Editing a minibinder against a DUF86 domain-containing protein

Target, a DUF86 domain-containing protein from Nitrobacteraceae (possibly one domain of it): MRSDVSTVALSDIQHHIELAIAFSRGLTETEFKNDLRTVYAVTRCLEIISEASRRVSDDIKNRHSSIPWKQIAGSGNVYRHDYEDVAAQMIWETVHRALPALKAMVAEELARRDEQRPQ

Starting binder, 66 residues: MKESELKQILERFKRLLKAKDYKSFKRLVAEAQKEVDSEDADDRIATALKNIINALMFAVEMFENQ

In silico complex, binder last:
């Protein structure tokens, strides 16, 4: 049994988007920024998404050129500084404004690959 | 690049994100990107800013196309 690298990467991205959304569910922006445990957990999800995005094939990325693939891949080295509320605010924006679109793309690609399975 | 310069840039990003002023935010990102592109590849602080810019673009880029 062998999994396609891009399929595994897309599944990893999907799973961690779902976790990031679940971890932040029901929180206001202020509550999120003051909930350090949740901020750390979501940060780790974003790091995993970033790492997995590097394993997605170029043909998939070319089909979804509106997704900022280079920026996603480069985002995983975000530092924590004395400016933690800037980092938390940035992470909040990512979860609520960017991840839904990325999730929709990943779901589309996973469905496409399932339809292409050998009969 | 000095750490105090990084701190000042990050405070500007924070204020613009809080205000939801994404137009000014994207202009600041472009200015910061030019600054990072002109720096030595071994500059640790410029590299940190580059990574932060990537994360900020991830956060913001997809919304303006709706």
């Amino acid at each position: 049994m062998r999994s396609d690298v891009s399929t595994v990467a897309l599944s990893d991205i999907q799973h961690h988007i779902e976790l990031a959304i679940a971890f932040s569910r029901g929180l206001t922006e202020t509550e999120f920024k003051n909930d350090l445990r949740t901020v750390y957990a979501v940060t780790r999800c974003l790091e995993i998404i970033s790492e997995a995005s590097r394993r997605v094939s170029d043909d998939i990325k070319n089909r979804h050129s509106s997704i900022p693939w280079k920026q996603i891949a480069g985002s995983g080295n975000v530092y924590r500084h004395d400016y933690e509320d800037v980092a938390a605010q940035m992470i909040w924006e990512t979860v609520h404004r960017a991840l839904p679109a990325l999730k929709a793309m990943v779901a589309e690609e996973l469905a496409r690959r399932d339809e292409q399975r050998p009969q | 690049m000095k750490e105090s310069e990084l701190k000042q840039i990050l405070e500007r990003f924070k204020r613009l994100l809080k205000a939801k002023d994404y137009k000014s935010f994207k202009r600041l990102v472009a200015e910061a990107q030019k600054e990072v592109d002109s720096e030595d590849a071994d500059d640790r602080i410029a590299t940190a800013l580059k990574n932060i810019i990537n994360a900020l673009m991830f956060a913001v880029e997809m919304f303006e196309n709706q």

The site is mostly helical. Target I72, T94, A98, L99 and L102 form a largely nonpolar patch around binder F58, on the binder's third helix. That helix also crosses target G74, S75, V78 and M90 and passes the charged E93 and R97. The binder's first helix meets target Y83, D85, V86 and Q89.

All structures and binding outcomes here come from computation, not experiment. Each mutant is made from the best design so far, called the template, and compared with it.

What do the binder edits L17K, N54I and F63Y do together?

Prediction: The modelled interaction gets weaker. In the template, binder L17 rests against target Q89, binder N54 against target Q71 and G74, and binder F63 against target R97 and A98. The mutant cannot be placed reliably on the target, so its new contacts are unknown. A branched isoleucine may fit poorly beside target G74, but any of the edits could be responsible.

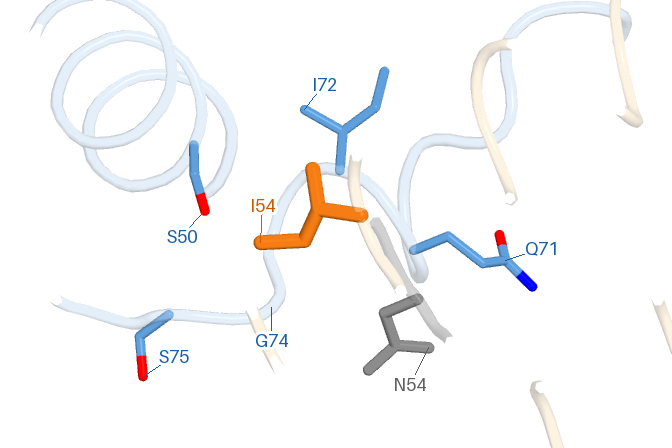
Binder edit N54I near target Q71, G74 and S75, with the old side chain gray, the new one orange and target residues blue. Dashes in these pictures mark polar contacts in a single prediction; the text goes by what most predictions agree on, which may be fewer bonds.

How does a mutant with K7F and F58I fare?

Prediction: It comes out behind in the prediction, with no dependable binding arrangement. Binder K7 has no steady contact to lose, whereas F58 sits among target I72, T94, A98, L99 and L102. The smaller isoleucine probably cannot fill the space the ring occupies, although that edit is not tested alone.

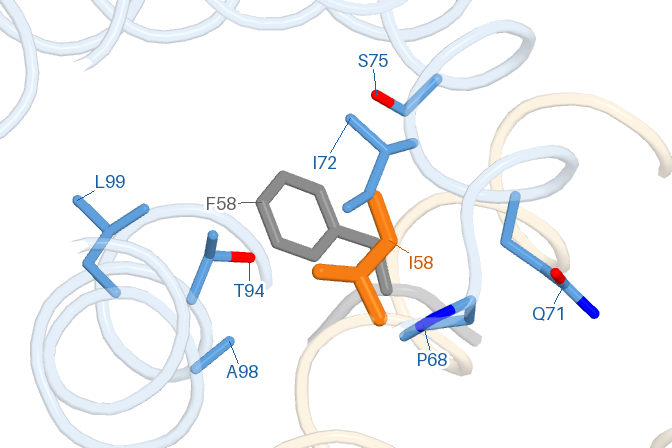
Binder edit F58I among target I72, T94, A98 and L99.

What follows from Q8L, L17I and F58Y?

Prediction: Predicted affinity is lower, and the binder's placement becomes uncertain. Before the edits, binder Q8 makes no lasting contact and L17 touches target Q89. Tyrosine keeps the ring at binder position 58 but brings a hydroxyl into a mostly nonpolar patch. Burying that group without a partner is one plausible cost.

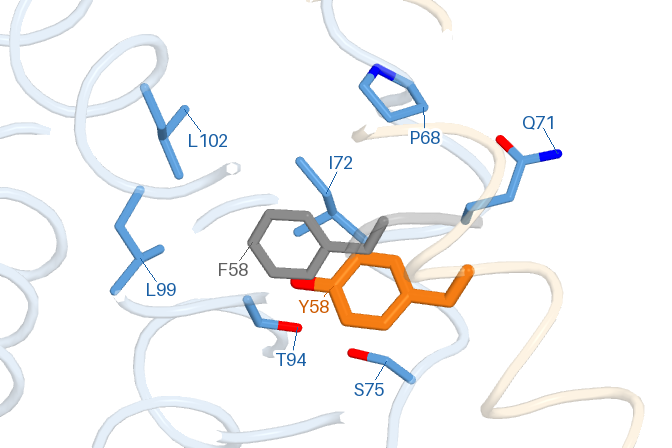
Binder edit F58Y with target I72, T94, L99 and L102.

Where do N51R, A55L and A59R leave the design?

Prediction: The modelled interaction gets stronger, and this mutant becomes the template. Binder N51 only grazes the target, while R51 packs against target S75. Binder L55 keeps alanine's contacts with target S75, V78 and M90 and also reaches T94. Binder R59 lies against target E93 and R97, where the alanine meets E93 and T94.

Binder N54 also gains a hydrogen bond to the backbone of target G74. On the first helix, binder K14 loses its salt bridge to target D85, and binder L17 leaves target Q89. Longer side chains on the third helix seem to fill enough space to outweigh these losses, though the credit cannot be divided.

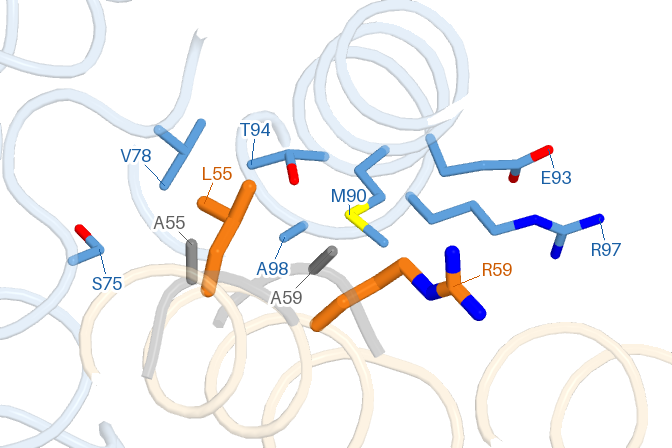
Binder edits A55L and A59R with target S75, V78, M90, E93, T94 and R97.

What is the effect of L10F, I52V and R59K?

Prediction: Predicted affinity is far lower, and no trustworthy complex emerges. All three edits alter existing contacts: binder L10 with target Y83, binder I52 with target M90, and binder R59 with target E93 and R97. Each preserves nonpolar character or charge, which suggests that size and shape matter at one or more of these positions.

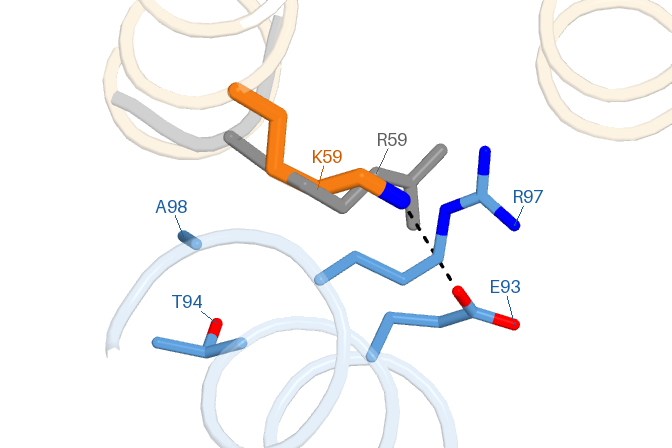
Binder edit R59K beside target E93, T94 and R97.

How does the template respond to E3A, L56Q and F58I?

Prediction: The modelled interaction gets much weaker, leaving the new contacts unresolved. Removing binder E3 might ease repulsion from target D82. However, L56Q puts a polar amide where leucine covers target M90, and F58I takes the ring away from target I72, T94, A98 and L99. Lost nonpolar packing is the likely cause.

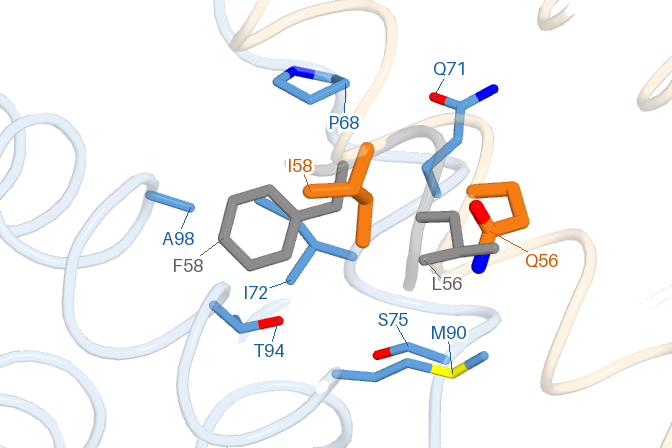
Binder edits F58I and L56Q, laid onto the template's pose, with target I72, M90, T94 and A98.

What does K7V do on its own?

Prediction: Predicted affinity is about the same, so the template stays. Neither lysine nor valine holds a steady target contact from this first-helix position, which fits the lack of an effect.

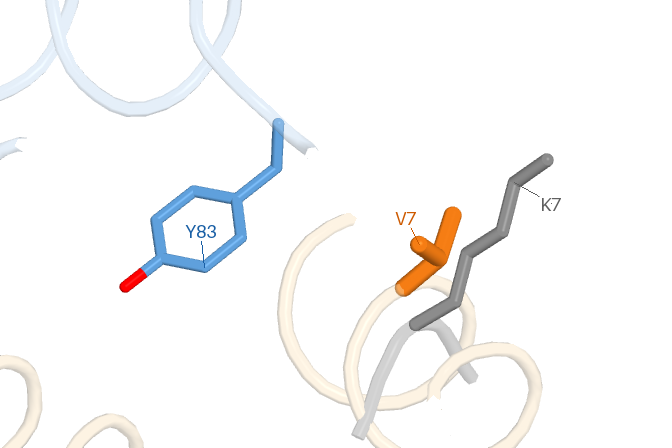
Binder edit K7V near target Y83.

How do L10V, K50Q and F63E compare with the template?

Prediction: The mutant comes out roughly level in the prediction and is not kept. Binder position 10 trades target Y83 for V86, and binder position 50 loses a faint touch on target G74. Binder E63 still packs against target R97 and adds a salt bridge to it. New hydrogen bonds appear elsewhere too, so gains and losses may cancel, but the contacts do not settle this.

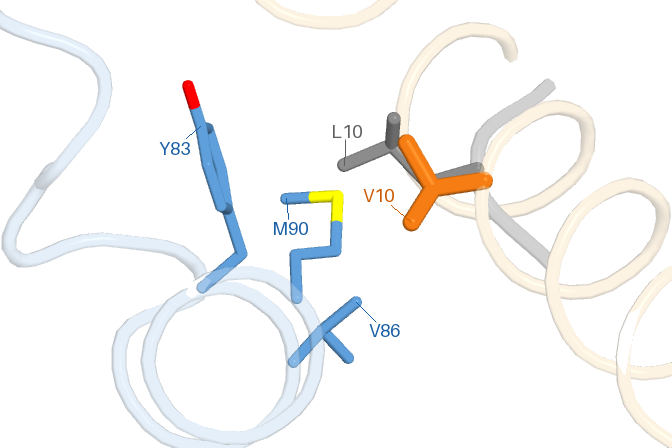
Binder edit L10V with target Y83, V86 and M90.

What happens with R51L, M62F and Q66N?

Prediction: This mutant falls far behind in the prediction and has no reliable docked position. In the template, binder M62 fits among target I67, P68, A98, A101 and L102, where a rigid ring may be unable to follow the path of a flexible methionine. Replacing binder R51, which contacts target S75, could also contribute. Binder Q66 only brushes target A101.

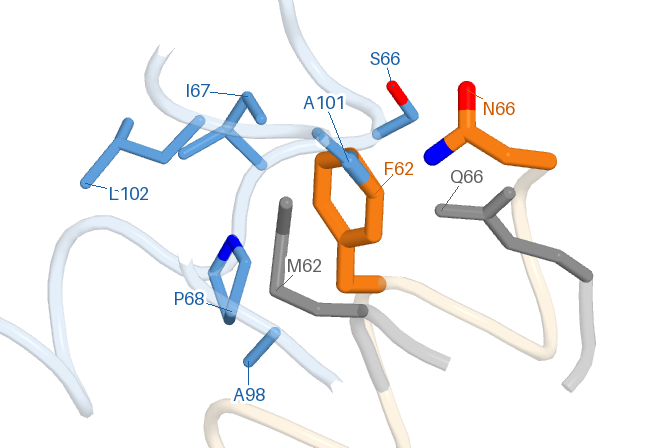
Binder edits M62F and Q66N with target I67, P68, A98, A101 and L102.

And what of F63Y paired with Q66N?

Prediction: Predicted affinity is higher, and both edits enter the template. The contacts do not explain the gain. Binder Y63 touches target R97 more lightly than phenylalanine does, and binder N66, like the glutamine, just skims target A101. The result does make Q66N a less likely cause of the previous mutant's decline.

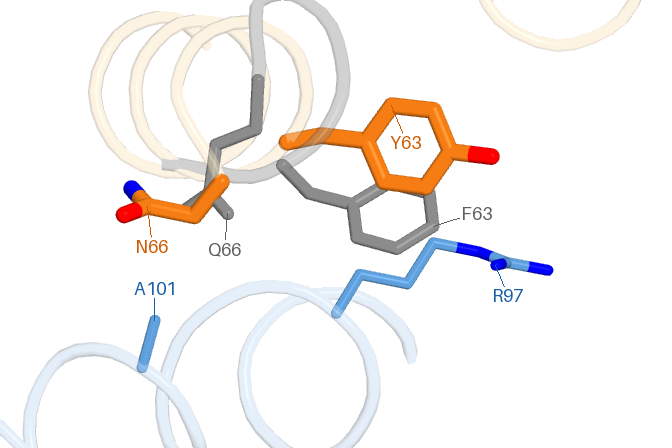
Binder edits F63Y and Q66N near target R97 and A101.

What comes of N54Q, M57S and F58M?

Prediction: The modelled interaction is much weaker, with no clear bound geometry. Binder N54 packs against target Q71, G74 and S75 and hydrogen-bonds to the G74 backbone, a fit that the longer glutamine may upset. Serine may fall short of target Q71, which binder M57 reaches. Methionine at binder position 58 is nonpolar but lacks the flat ring. These possible costs cannot be separated.

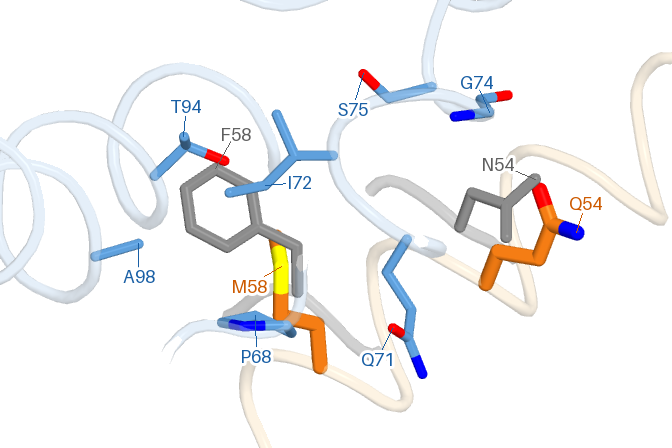
Binder edits F58M and N54Q with target Q71, I72, G74, S75 and T94.

How do L6F and K7V play out?

Prediction: The modelled interaction is essentially unchanged, and neither edit is carried forward. Binder F6 keeps target Y83 and adds R80. Binder K7, which in this template hydrogen-bonds to the backbone of target D82, gives way to a valine against target Y83, while binder L10 loses that same tyrosine. Contacts seem to be redistributed with little net benefit.

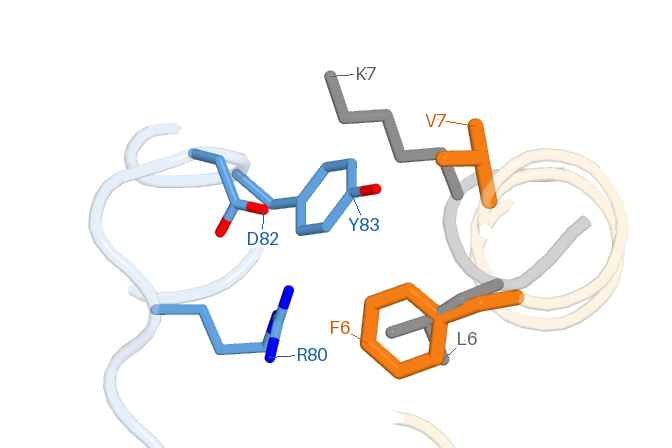
Binder edits L6F and K7V with target R80, D82 and Y83.

What does the single edit Y63E do?

Prediction: It comes out ahead in the prediction and joins the template. Binder Y63 hardly meets target R97, whereas E63 packs against it and forms a salt bridge. The gain belongs to this edit, most plausibly through charge pairing. The same bridge appears in the level mutant with L10V and K50Q, where those edits may mask its value.

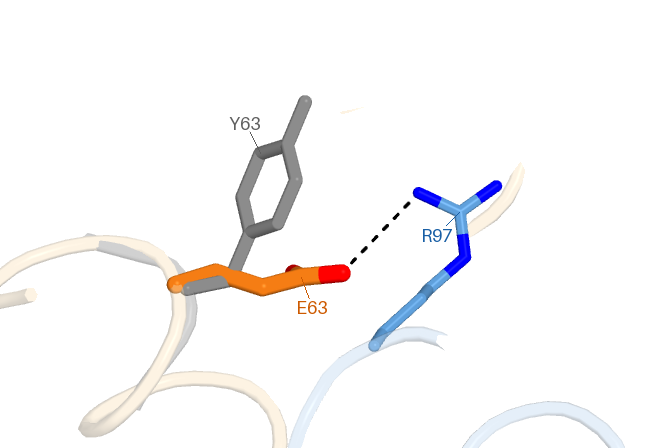
Binder edit Y63E beside target R97.

Where does a mutant with K14L and N66Q stand?

Prediction: The modelled interaction gets stronger, and both edits are kept. Binder K14 scarcely reaches target Q89, but L14 packs against both Q89 and M90, a methionine that suits a nonpolar neighbour. Binder E3 also gains a salt bridge to target R80, and binder K7 settles against target Y83 and V86. The restored binder Q66 gives up packing on target A101, so the leucine is the likelier contributor, though it is not isolated.

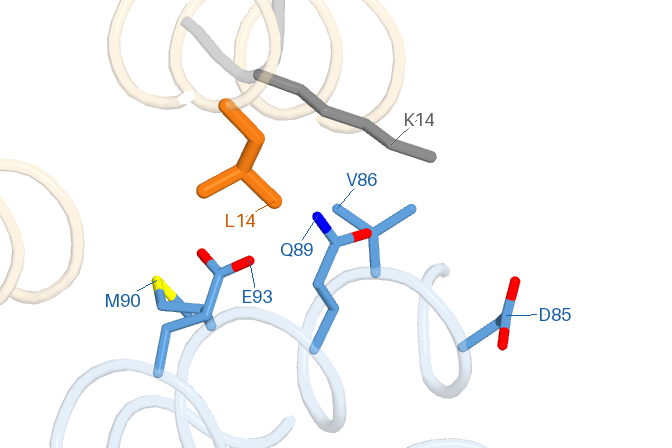
Binder edit K14L with target V86, Q89 and M90.

What results from L14Q and R51D?

Prediction: Predicted affinity is lower, so the template stands. Binder Q14 hydrogen-bonds to target Q89 but loses the leucine's packing on Q89 and M90, and the recent contacts of binder E3 and K7 disappear. Binder R51 lies on target S75 and hydrogen-bonds to the backbone of N77, while the short D51 makes only glancing contact. Either loss could account for the drop.

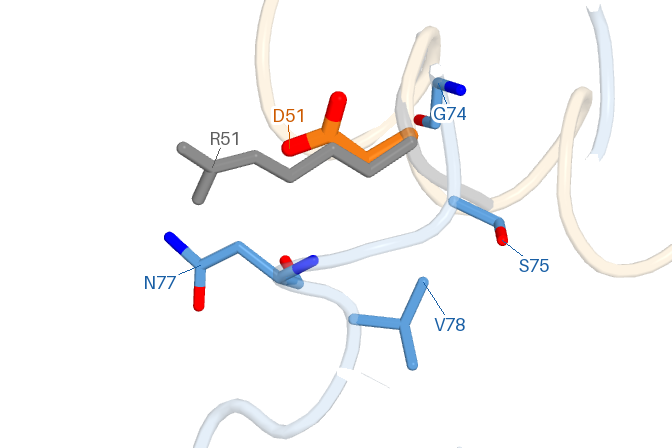
Binder edit R51D with target G74, S75, N77 and V78.

How does the design fare with A48I, N54D and E61L?

Prediction: It comes out ahead in the prediction and becomes the template. Binder I48 packs against target V78 and R80, where alanine hardly reaches the surface. Binder L61 keeps target P68 and adds Q71. Binder D54 stays against target Q71, G74 and S75 but loses the backbone hydrogen bond. Elsewhere, binder K7 gains a salt bridge to target D85, and binder R59 loses one to target E93. Added nonpolar packing may drive the gain, and the aspartate is not necessarily helpful itself.

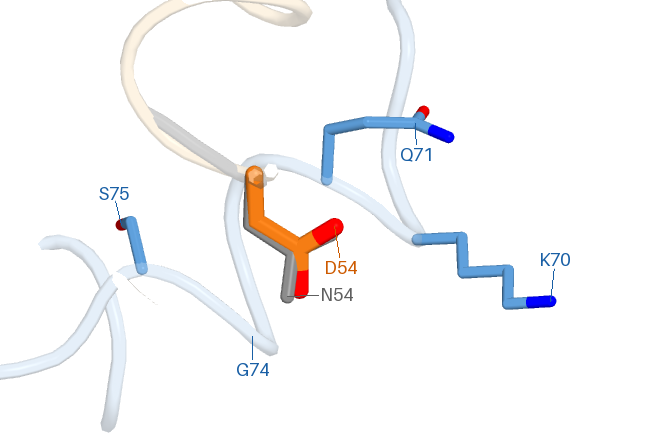
Binder edit N54D with target K70, Q71, G74 and S75.

This mutant is the best design overall, far ahead of the start in the prediction and with a confidently modelled interface. It carries K14L, A48I, N51R, N54D, A55L, A59R, E61L and F63E.

Final binder: MKESELKQILERFLRLLKAKDYKSFKRLVAEAQKEVDSEDADDRIATILKRIIDLLMFRVLMEENQ

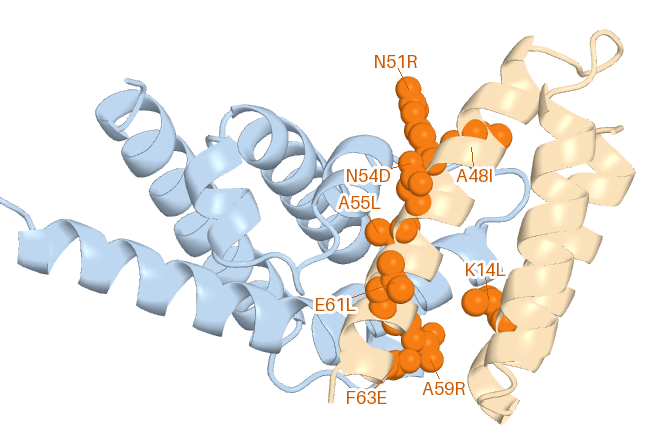
The final complex, with the target pale blue, the binder pale orange and side chains that differ from the start as orange spheres.

Against this target, the predictions favor a binder whose third helix presents a long nonpolar face. Binder F58 fills the patch around target I72, T94, A98 and L99, with binder M62 beside it on target I67, P68, A101 and L102. Binder I48, I52, L55 and L56 cover the surface around target V78 and M90, and binder L61 meets target P68. From the first helix, binder L6, L10 and L14 extend the packing over target Y83, V86, Q89 and M90.

At the edges, the predictions favor glutamate at binder position 63 to pair with target R97, the only gain traced to a single edit. Arginines at binder positions 51 and 59, reaching target S75 and E93 respectively, and a short polar residue at binder position 54 are supported only in combination. The predictions argue against replacing binder F58, putting a ring at 62, shortening 51, 52 or 59, enlarging 54, or placing glutamine at 14 or 56, although each of these cautions rests on mutants with several edits.